Fitting an antibody to a charged helical surface of an anti-sigma factor

A surface that mixes charged and hydrophobic side chains poses a chemical problem: a binder must cover the greasy patches while compensating any charges it strips of water. Here that surface belongs to an anti-sigma factor from Actinomycetota, and the binder is an antibody Fv. Every structure and outcome below comes from computation, not from an assay.

Target: MKADEITLTMPRDRAFYTVAHLVLGGLGIRLNLTIENLEDLQLALDAVLERVRETDEVTITLRLKGGEIETAIGPMRDGVGDELEASGGEEVGLRRILDTLVDRVELSPGEGGDWVKLTKAVEVRSE

Starting design: VH: QVQLVQSGAEVKKPGASVKVSCKAFGYGSTIKMLHWVRQAPGQGLEWVGWILNDDSVTNYAQKFQGRVTMTRDTSISTAYMELSRLRSDDTAVYYCARLAPGIYAFDIWGQGTMVTVSS VL: DIQMTQSPSSVSASVGDRVTIACRASESISNYLNWYQQRPGKAPQLLIYAANILQSGVPSRFSGSGSGTDFTLTINSLQPEDFATYYCQQSDLYSATFGGGTKLEIK

Co-folded model of the target and the binder:
Amino acid sequence: MKADEITLTMPRDRAFYTVAHLVLGGLGIRLNLTIENLEDLQLALDAVLERVRETDEVTITLRLKGGEIETAIGPMRDGVGDELEASGGEEVGLRRILDTLVDRVELSPGEGGDWVKLTKAVEVRSE
Amino acid sequence: QVQLVQSGAEVKKPGASVKVSCKAFGYGSTIKMLHWVRQAPGQGLEWVGWILNDDSVTNYAQKFQGRVTMTRDTSISTAYMELSRLRSDDTAVYYCARLAPGIYAFDIWGQGTMVTVSS
Amino acid sequence: DIQMTQSPSSVSASVGDRVTIACRASESISNYLNWYQQRPGKAPQLLIYAANILQSGVPSRFSGSGSGTDFTLTINSLQPEDFATYYCQQSDLYSATFGGGTKLEIK
Repeated sequence: MKADEITLTMPRDRAFYTVAHLVLGGLGIRLNLTIENLEDLQLALDAVLERVRETDEVTITLRLKGGEIETAIGPMRDGVGDELEASGGEEVGLRRILDTLVDRVELSPGEGGDWVKLTKAVEVRSE
Repeated sequence: QVQLVQSGAEVKKPGASVKVSCKAFGYGSTIKMLHWVRQAPGQGLEWVGWILNDDSVTNYAQKFQGRVTMTRDTSISTAYMELSRLRSDDTAVYYCARLAPGIYAFDIWGQGTMVTVSS
Repeated sequence: DIQMTQSPSSVSASVGDRVTIACRASESISNYLNWYQQRPGKAPQLLIYAANILQSGVPSRFSGSGSGTDFTLTINSLQPEDFATYYCQQSDLYSATFGGGTKLEIK
């Protein structure tokens, strides 16, 4: 099955993050995602969006491939790598939150800086 | 739509513990991130902390560190907040609330649980 | 830590009046501010998110404005059901900070 890809470039503004959530919801319907998987992805997206580079825009790429949804968000502000590796006393770090919600969290170079890629395995249908 | 229904009022003595429950009902009743907020009589709203799904990832306000424990039983769609070593200034209504994804606001609240701490 | 300061702490007004309630953040929070209404004996209810966007079902007599550190909730033409306590809240995924509240009382 060929992968689908949706790219969203939008203002860095919480009022517009609802658009990203609507797109994710629509993808969830198309792929028959469970409510649990959809809410996991939505919360993970929110956690990462709080870390985007302080510019006018943010870009989100959603890709379905091989029973997985990949979500790439960027460009990130400097220091997100350190935040992903942070271990703190009583505060929960970003990586621990994300690891609860998705299966894989990667930081990679991209246009305008580093990008966070979230990968979550989903069951799109049974045979 | 989701509804949050909390356990009934509790009366406790200083030094005891209390465990308040919050059960989710309705379509999509799995709540991934649930917050707890309290309100002392005649006072404002005070954030206590939140809990994520069945991994029990939590974050507590500094004031409550070491005294509060949040847990979940996802098999019955129920979250719990336990507060230990109670004192009279813990007397409050305790609310659970859902943080709506994308807008970062509490759009669904439980009805509240009155916890009274008195001798 | 962000501090949220509401003023006034209470206000008396009559049905039909216009009322404004202020909320100030100790540092810039952009438009990351929510408003809640709490009627006596009830849980809070969301009115406004992102400083100025009305929650579904909220009457248009409510409006929000502001950005950065200074925010305002305005109620035009007060109705009997509007006599309640109003809270601002710094919107955040990881925590929540509420203002002290403003009690709106019938004159």

Binder residues carry H: for the heavy chain or L: for the light, target residues have no prefix, and numbering is sequential along each chain. Initially, the heavy chain meets acidic Glu36, Glu39, Asp40 and Asp46 and covers Ile97, while the light chain lies around Arg14 and Ala47. Each trial is compared with the reference, the best design so far.

The predicted outcome of L:L93R is a large loss of binding. L:Leu93, in CDR-L3, rests on Ala47. The arginine variant cannot be placed reliably, so its contacts are unknown, though a charge may be unwelcome beside that methyl group. The starting design remains the reference.

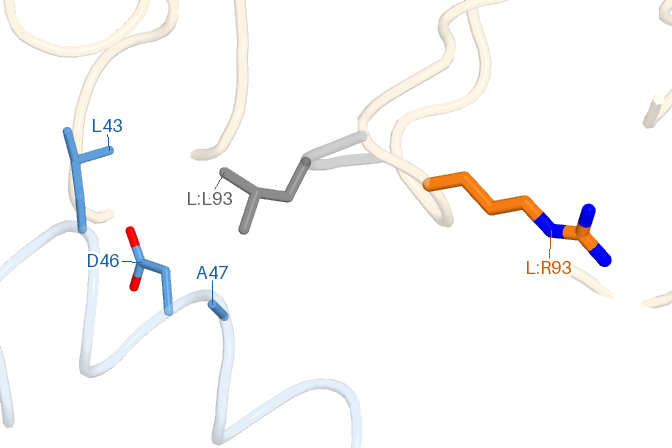
L:L93R is overlaid on the earlier pose near Leu43, Asp46 and Ala47, with the old side chain gray, the new one orange and target residues blue. Dashes in these pictures mark polar contacts in a single prediction; some don't hold up in repeat predictions, and the text doesn't count them.

Given L:L93F, the variant is expected to far surpass the reference in binding. Where leucine reaches only Ala47, phenylalanine spans Leu43, Asp46, Ala47 and Glu50. Its broad ring probably helps by covering successive helical turns without adding charge. This variant becomes the reference.

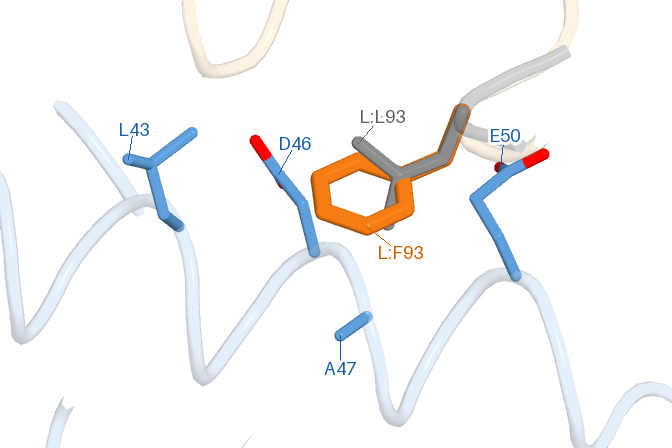
L:L93F is shown with Leu43, Asp46, Ala47 and Glu50.

With H:G28V and H:K32H, both in CDR-H1, the modelled hold on the target is looser. Position H:28 only grazes the target either way. H:Lys32 lies against Glu36, Glu39 and Leu43 and forms a salt bridge with Asp40, whereas histidine loses Leu43 and offers Asp40 a hydrogen bond. A shorter, mostly neutral residue may suit this acidic patch less well, but the swaps are not tested apart. Neither is kept.

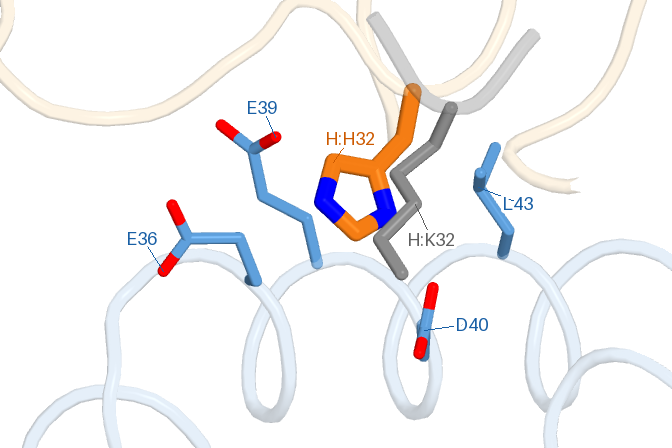
H:K32H is shown with Glu36, Glu39, Asp40 and Leu43.

The pair H:V57N and L:Y94T is a regression in computed binding. In CDR-H2, asparagine trades valine's packing on Ile97 and Thr100 for a hydrogen bond to Thr100. L:Tyr94 contacts Ala47, Glu50, Arg51 and Ile97 and hydrogen-bonds to the Ala47 backbone, while threonine merely brushes Ile97. Lost packing at either position could be responsible, and the reference stands.

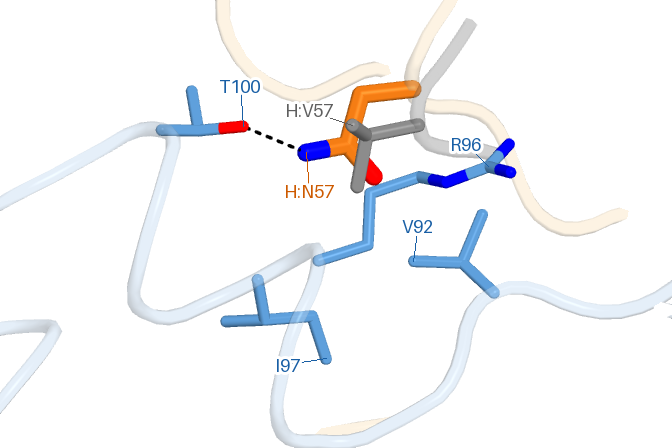
H:V57N is shown with Val92, Arg96, Ile97 and Thr100.

Together, L:N31S and L:F93L are predicted to make binding much weaker. Neither residue at L:31 has a steady partner here, while leucine shrinks the L:93 footprint back to Ala47. The earlier single swap points to the missing ring as the likely cause. Both swaps are dropped.

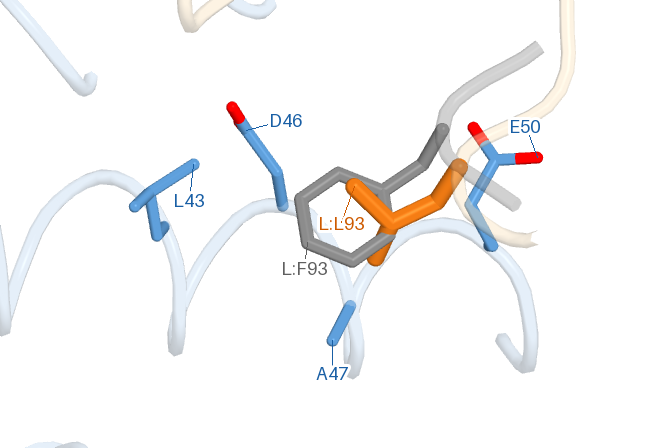
L:F93L is shown with Leu43, Asp46, Ala47 and Glu50.

The outcome of H:K32R with H:Y104L is a predicted gain in binding. Arginine preserves the Asp40 salt bridge and the contacts with Glu36 and Glu39. In CDR-H3, leucine gives up tyrosine's hydrogen bond to Asp46 and its contact with Glu50, but still touches Arg14 and Asp46 and adds Tyr17. Nonpolar packing may outweigh the lost bond, or arginine may suit the acids better. Both swaps enter the reference.

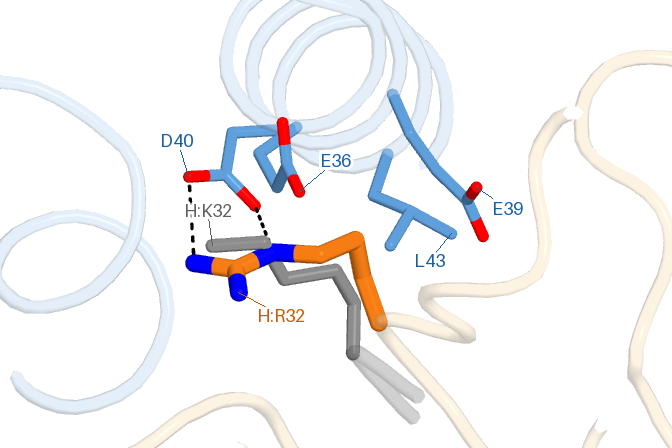
H:K32R is shown with Glu36, Glu39, Asp40 and Leu43.

Given L:N31R and L:I53F, the variant is expected to roughly equal the reference in binding. At L:31, a hydrogen bond to Asp13 becomes a salt bridge, and at L:53, phenylalanine sits on Ala15 as isoleucine does. The new charge pair may only just repay the cost of shedding water. Neither swap is retained.

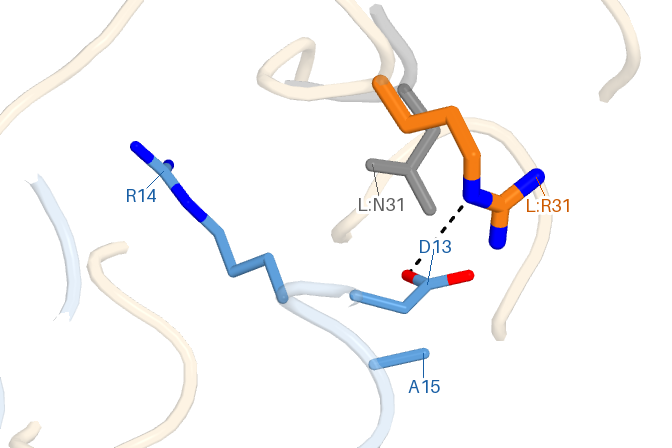
L:N31R is shown with Asp13, Arg14 and Ala15.

With H:V57M and L:F93Y, the modelled hold is neither clearly firmer nor looser. Methionine reaches Val92 and Arg96 in place of Thr100. Tyrosine keeps the ring's contacts, adds Glu50 and hydrogen-bonds to the Leu43 backbone. These additions bring no evident net benefit, so the reference stays.

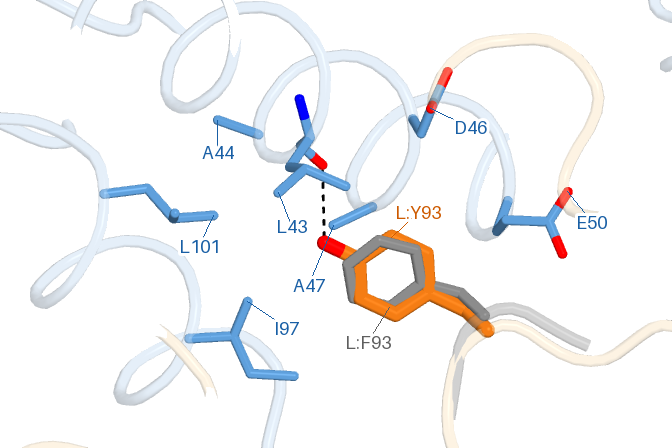
L:F93Y is shown with nearby residues including Leu43, Asp46, Ala47, Glu50 and Ile97.

The pair L:Y32K and L:S91L is an improvement in computed binding. In CDR-L1, lysine lies against Arg14 as tyrosine does and, despite that like charge, gains a salt bridge to Glu50. At L:91, leucine loses serine's side-chain hydrogen bond to Arg14 but keeps the backbone one. A close approach between acidic L:Asp92 and Glu50 also disappears. Better charge balance around Glu50 is a plausible explanation, although neither swap is isolated. This variant becomes the reference.

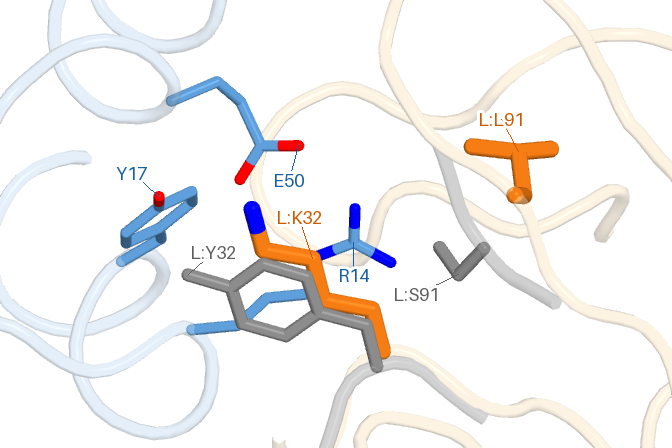
L:Y32K and L:S91L are shown with Arg14, Tyr17 and Glu50.

The predicted outcome of H:L104I with L:F93L is no real change in binding. Isoleucine preserves the H:104 contacts, while leucine at L:93 retains Asp46 and Ala47 but loses Leu43 and Ile97. The contacts do not explain why losing the ring is tolerated this time; its value may depend on the surrounding residues. The reference is unchanged.

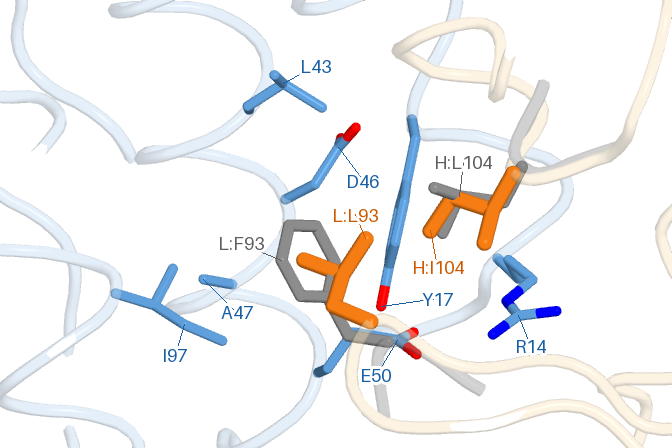
H:L104I and L:F93L are shown with Arg14, Tyr17, Leu43, Asp46, Ala47, Glu50 and Ile97.

Together, H:V57Q and L:I53L are predicted to leave binding about as strong. Glutamine gives up Val92, stays on Thr100 and hydrogen-bonds to Arg96, perhaps an even trade. Leucine simply takes over the Ala15 contact. Neither is carried forward.

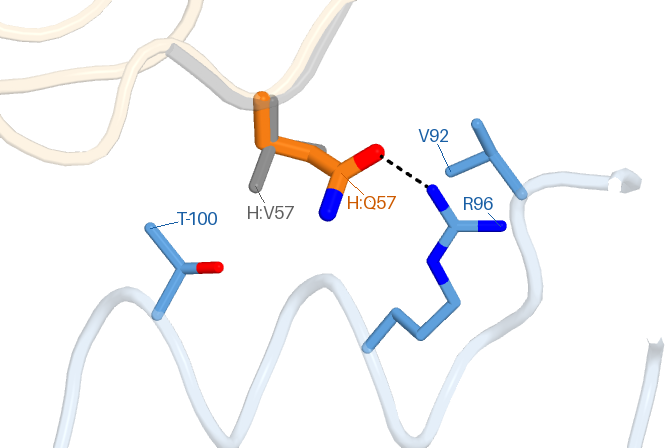
H:V57Q is shown with Val92, Arg96 and Thr100.

Given L:L91D and L:Y94V, the variant is expected to bind about as well as the reference. Aspartate keeps the backbone bond to Arg14 and adds a salt bridge, while valine loses tyrosine's packing on Gly93 and Ile97 and only skims Arg51. A gain may cancel a loss, or both may be small. The reference stands.

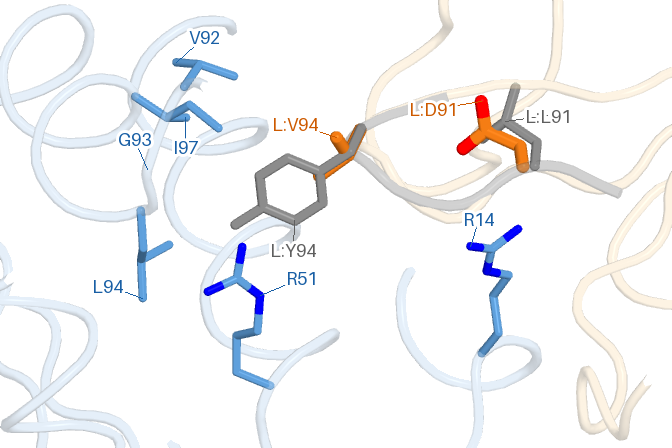
L:L91D and L:Y94V are shown with nearby residues including Arg14, Arg51, Gly93 and Ile97.

Judged against the reference, the L:Y49V variant's modelled hold is much the same. This framework tyrosine scarcely reaches Thr18, and valine finds no lasting contact, so there is probably little to lose. The swap is not kept.

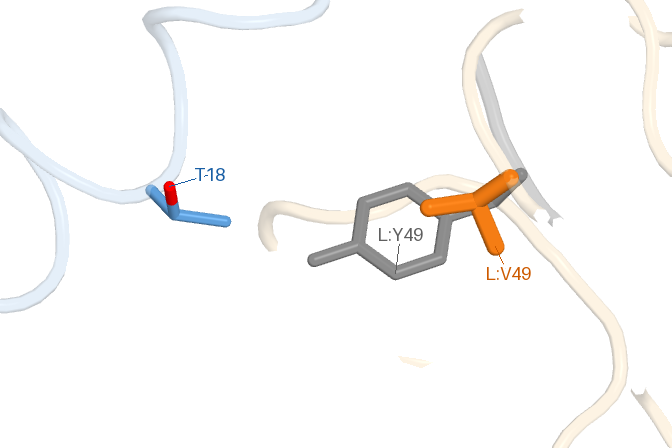
L:Y49V is shown with Thr18.

The pair L:L91S and L:Y94F brings no clear change in computed binding. Serine restores its side-chain hydrogen bond to Arg14, but L:Asp92 again sits near Glu50. Phenylalanine keeps Ile97 and exchanges Gly93 for Arg51, suggesting that the tyrosine hydroxyl is dispensable in this setting. The reference stays.

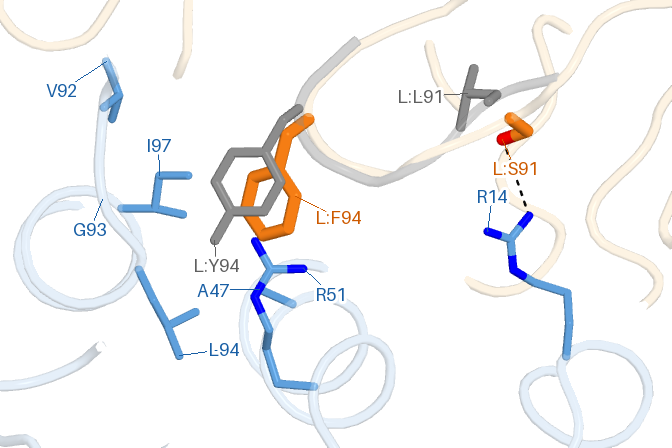
L:L91S and L:Y94F are shown with nearby residues including Arg14, Arg51, Gly93 and Ile97.

L:I53N is predicted to leave the antibody about equally able to bind. Asparagine gives up most of isoleucine's contact with Ala15, so this CDR-L2 contact appears to contribute little. Isoleucine remains.

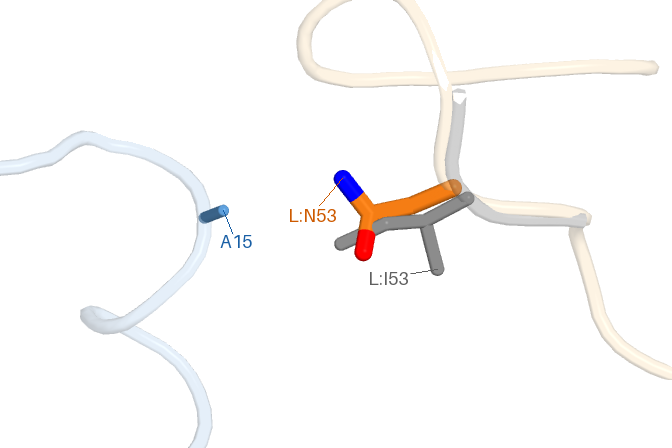
L:I53N is shown with Ala15.

The predicted outcome of H:R98K with L:D92E is essentially unchanged binding. Lysine loses the salt bridge that H:Arg98, in CDR-H3, makes with Glu39, and either acid at L:92 only brushes Arg14 and Glu50. That bridge seems expendable in this pairing. Neither swap is adopted.

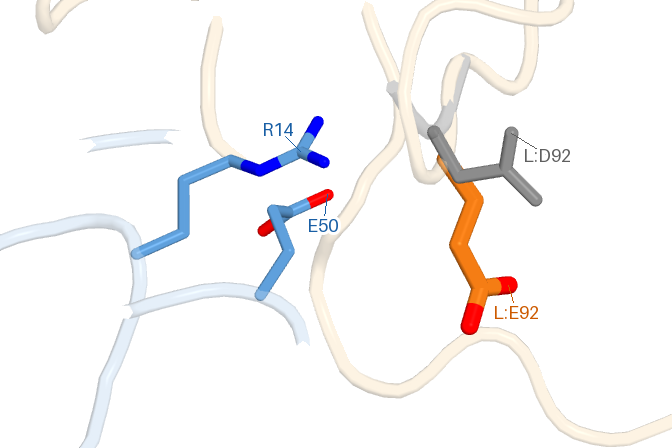
L:D92E is shown with Arg14 and Glu50.

The best design overall carries H:K32R, H:Y104L, L:Y32K, L:S91L and L:L93F. It is predicted to bind far better than the starting design, and its interface is modelled with confidence.

Final design: VH: QVQLVQSGAEVKKPGASVKVSCKAFGYGSTIRMLHWVRQAPGQGLEWVGWILNDDSVTNYAQKFQGRVTMTRDTSISTAYMELSRLRSDDTAVYYCARLAPGILAFDIWGQGTMVTVSS VL: DIQMTQSPSSVSASVGDRVTIACRASESISNKLNWYQQRPGKAPQLLIYAANILQSGVPSRFSGSGSGTDFTLTINSLQPEDFATYYCQQLDFYSATFGGGTKLEIK

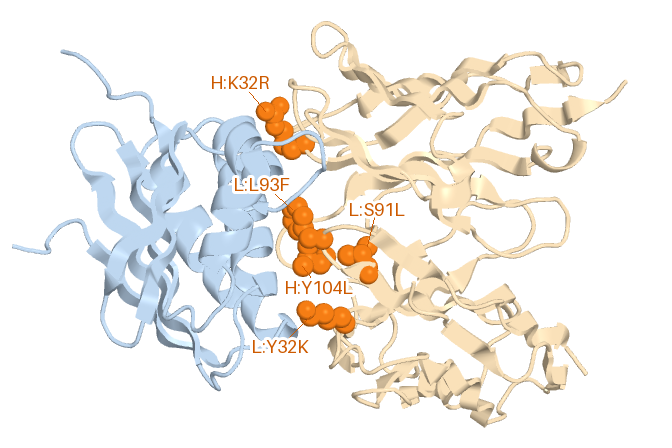
The whole final complex is shown with the target pale blue, the binder pale orange and the side chains that differ from the start as orange spheres.

The predictions favor an aromatic ring at L:93, lying across Leu43, Asp46 and Ala47. Phenylalanine there is the only gain traced to a single swap, although leucine is tolerated in one later combination. Paired swaps support a long cation at H:32 for Asp40, a branched hydrophobic residue at H:104 against Arg14 and Tyr17, and lysine at L:32 for Glu50. Position L:91 bonds to Arg14 through its backbone and accepts several side chains, while H:Trp50 and H:Leu52, never varied, cover Ile97.

The predictions argue against arginine at L:93, histidine at H:32 paired with valine at H:28, and small polar residues at H:57 and L:94 together. They show little to gain from the swaps tried at L:31, L:49 and L:53. Overall, they favor nonpolar cover over the helices, flanked by positive charges that reach the target's acids.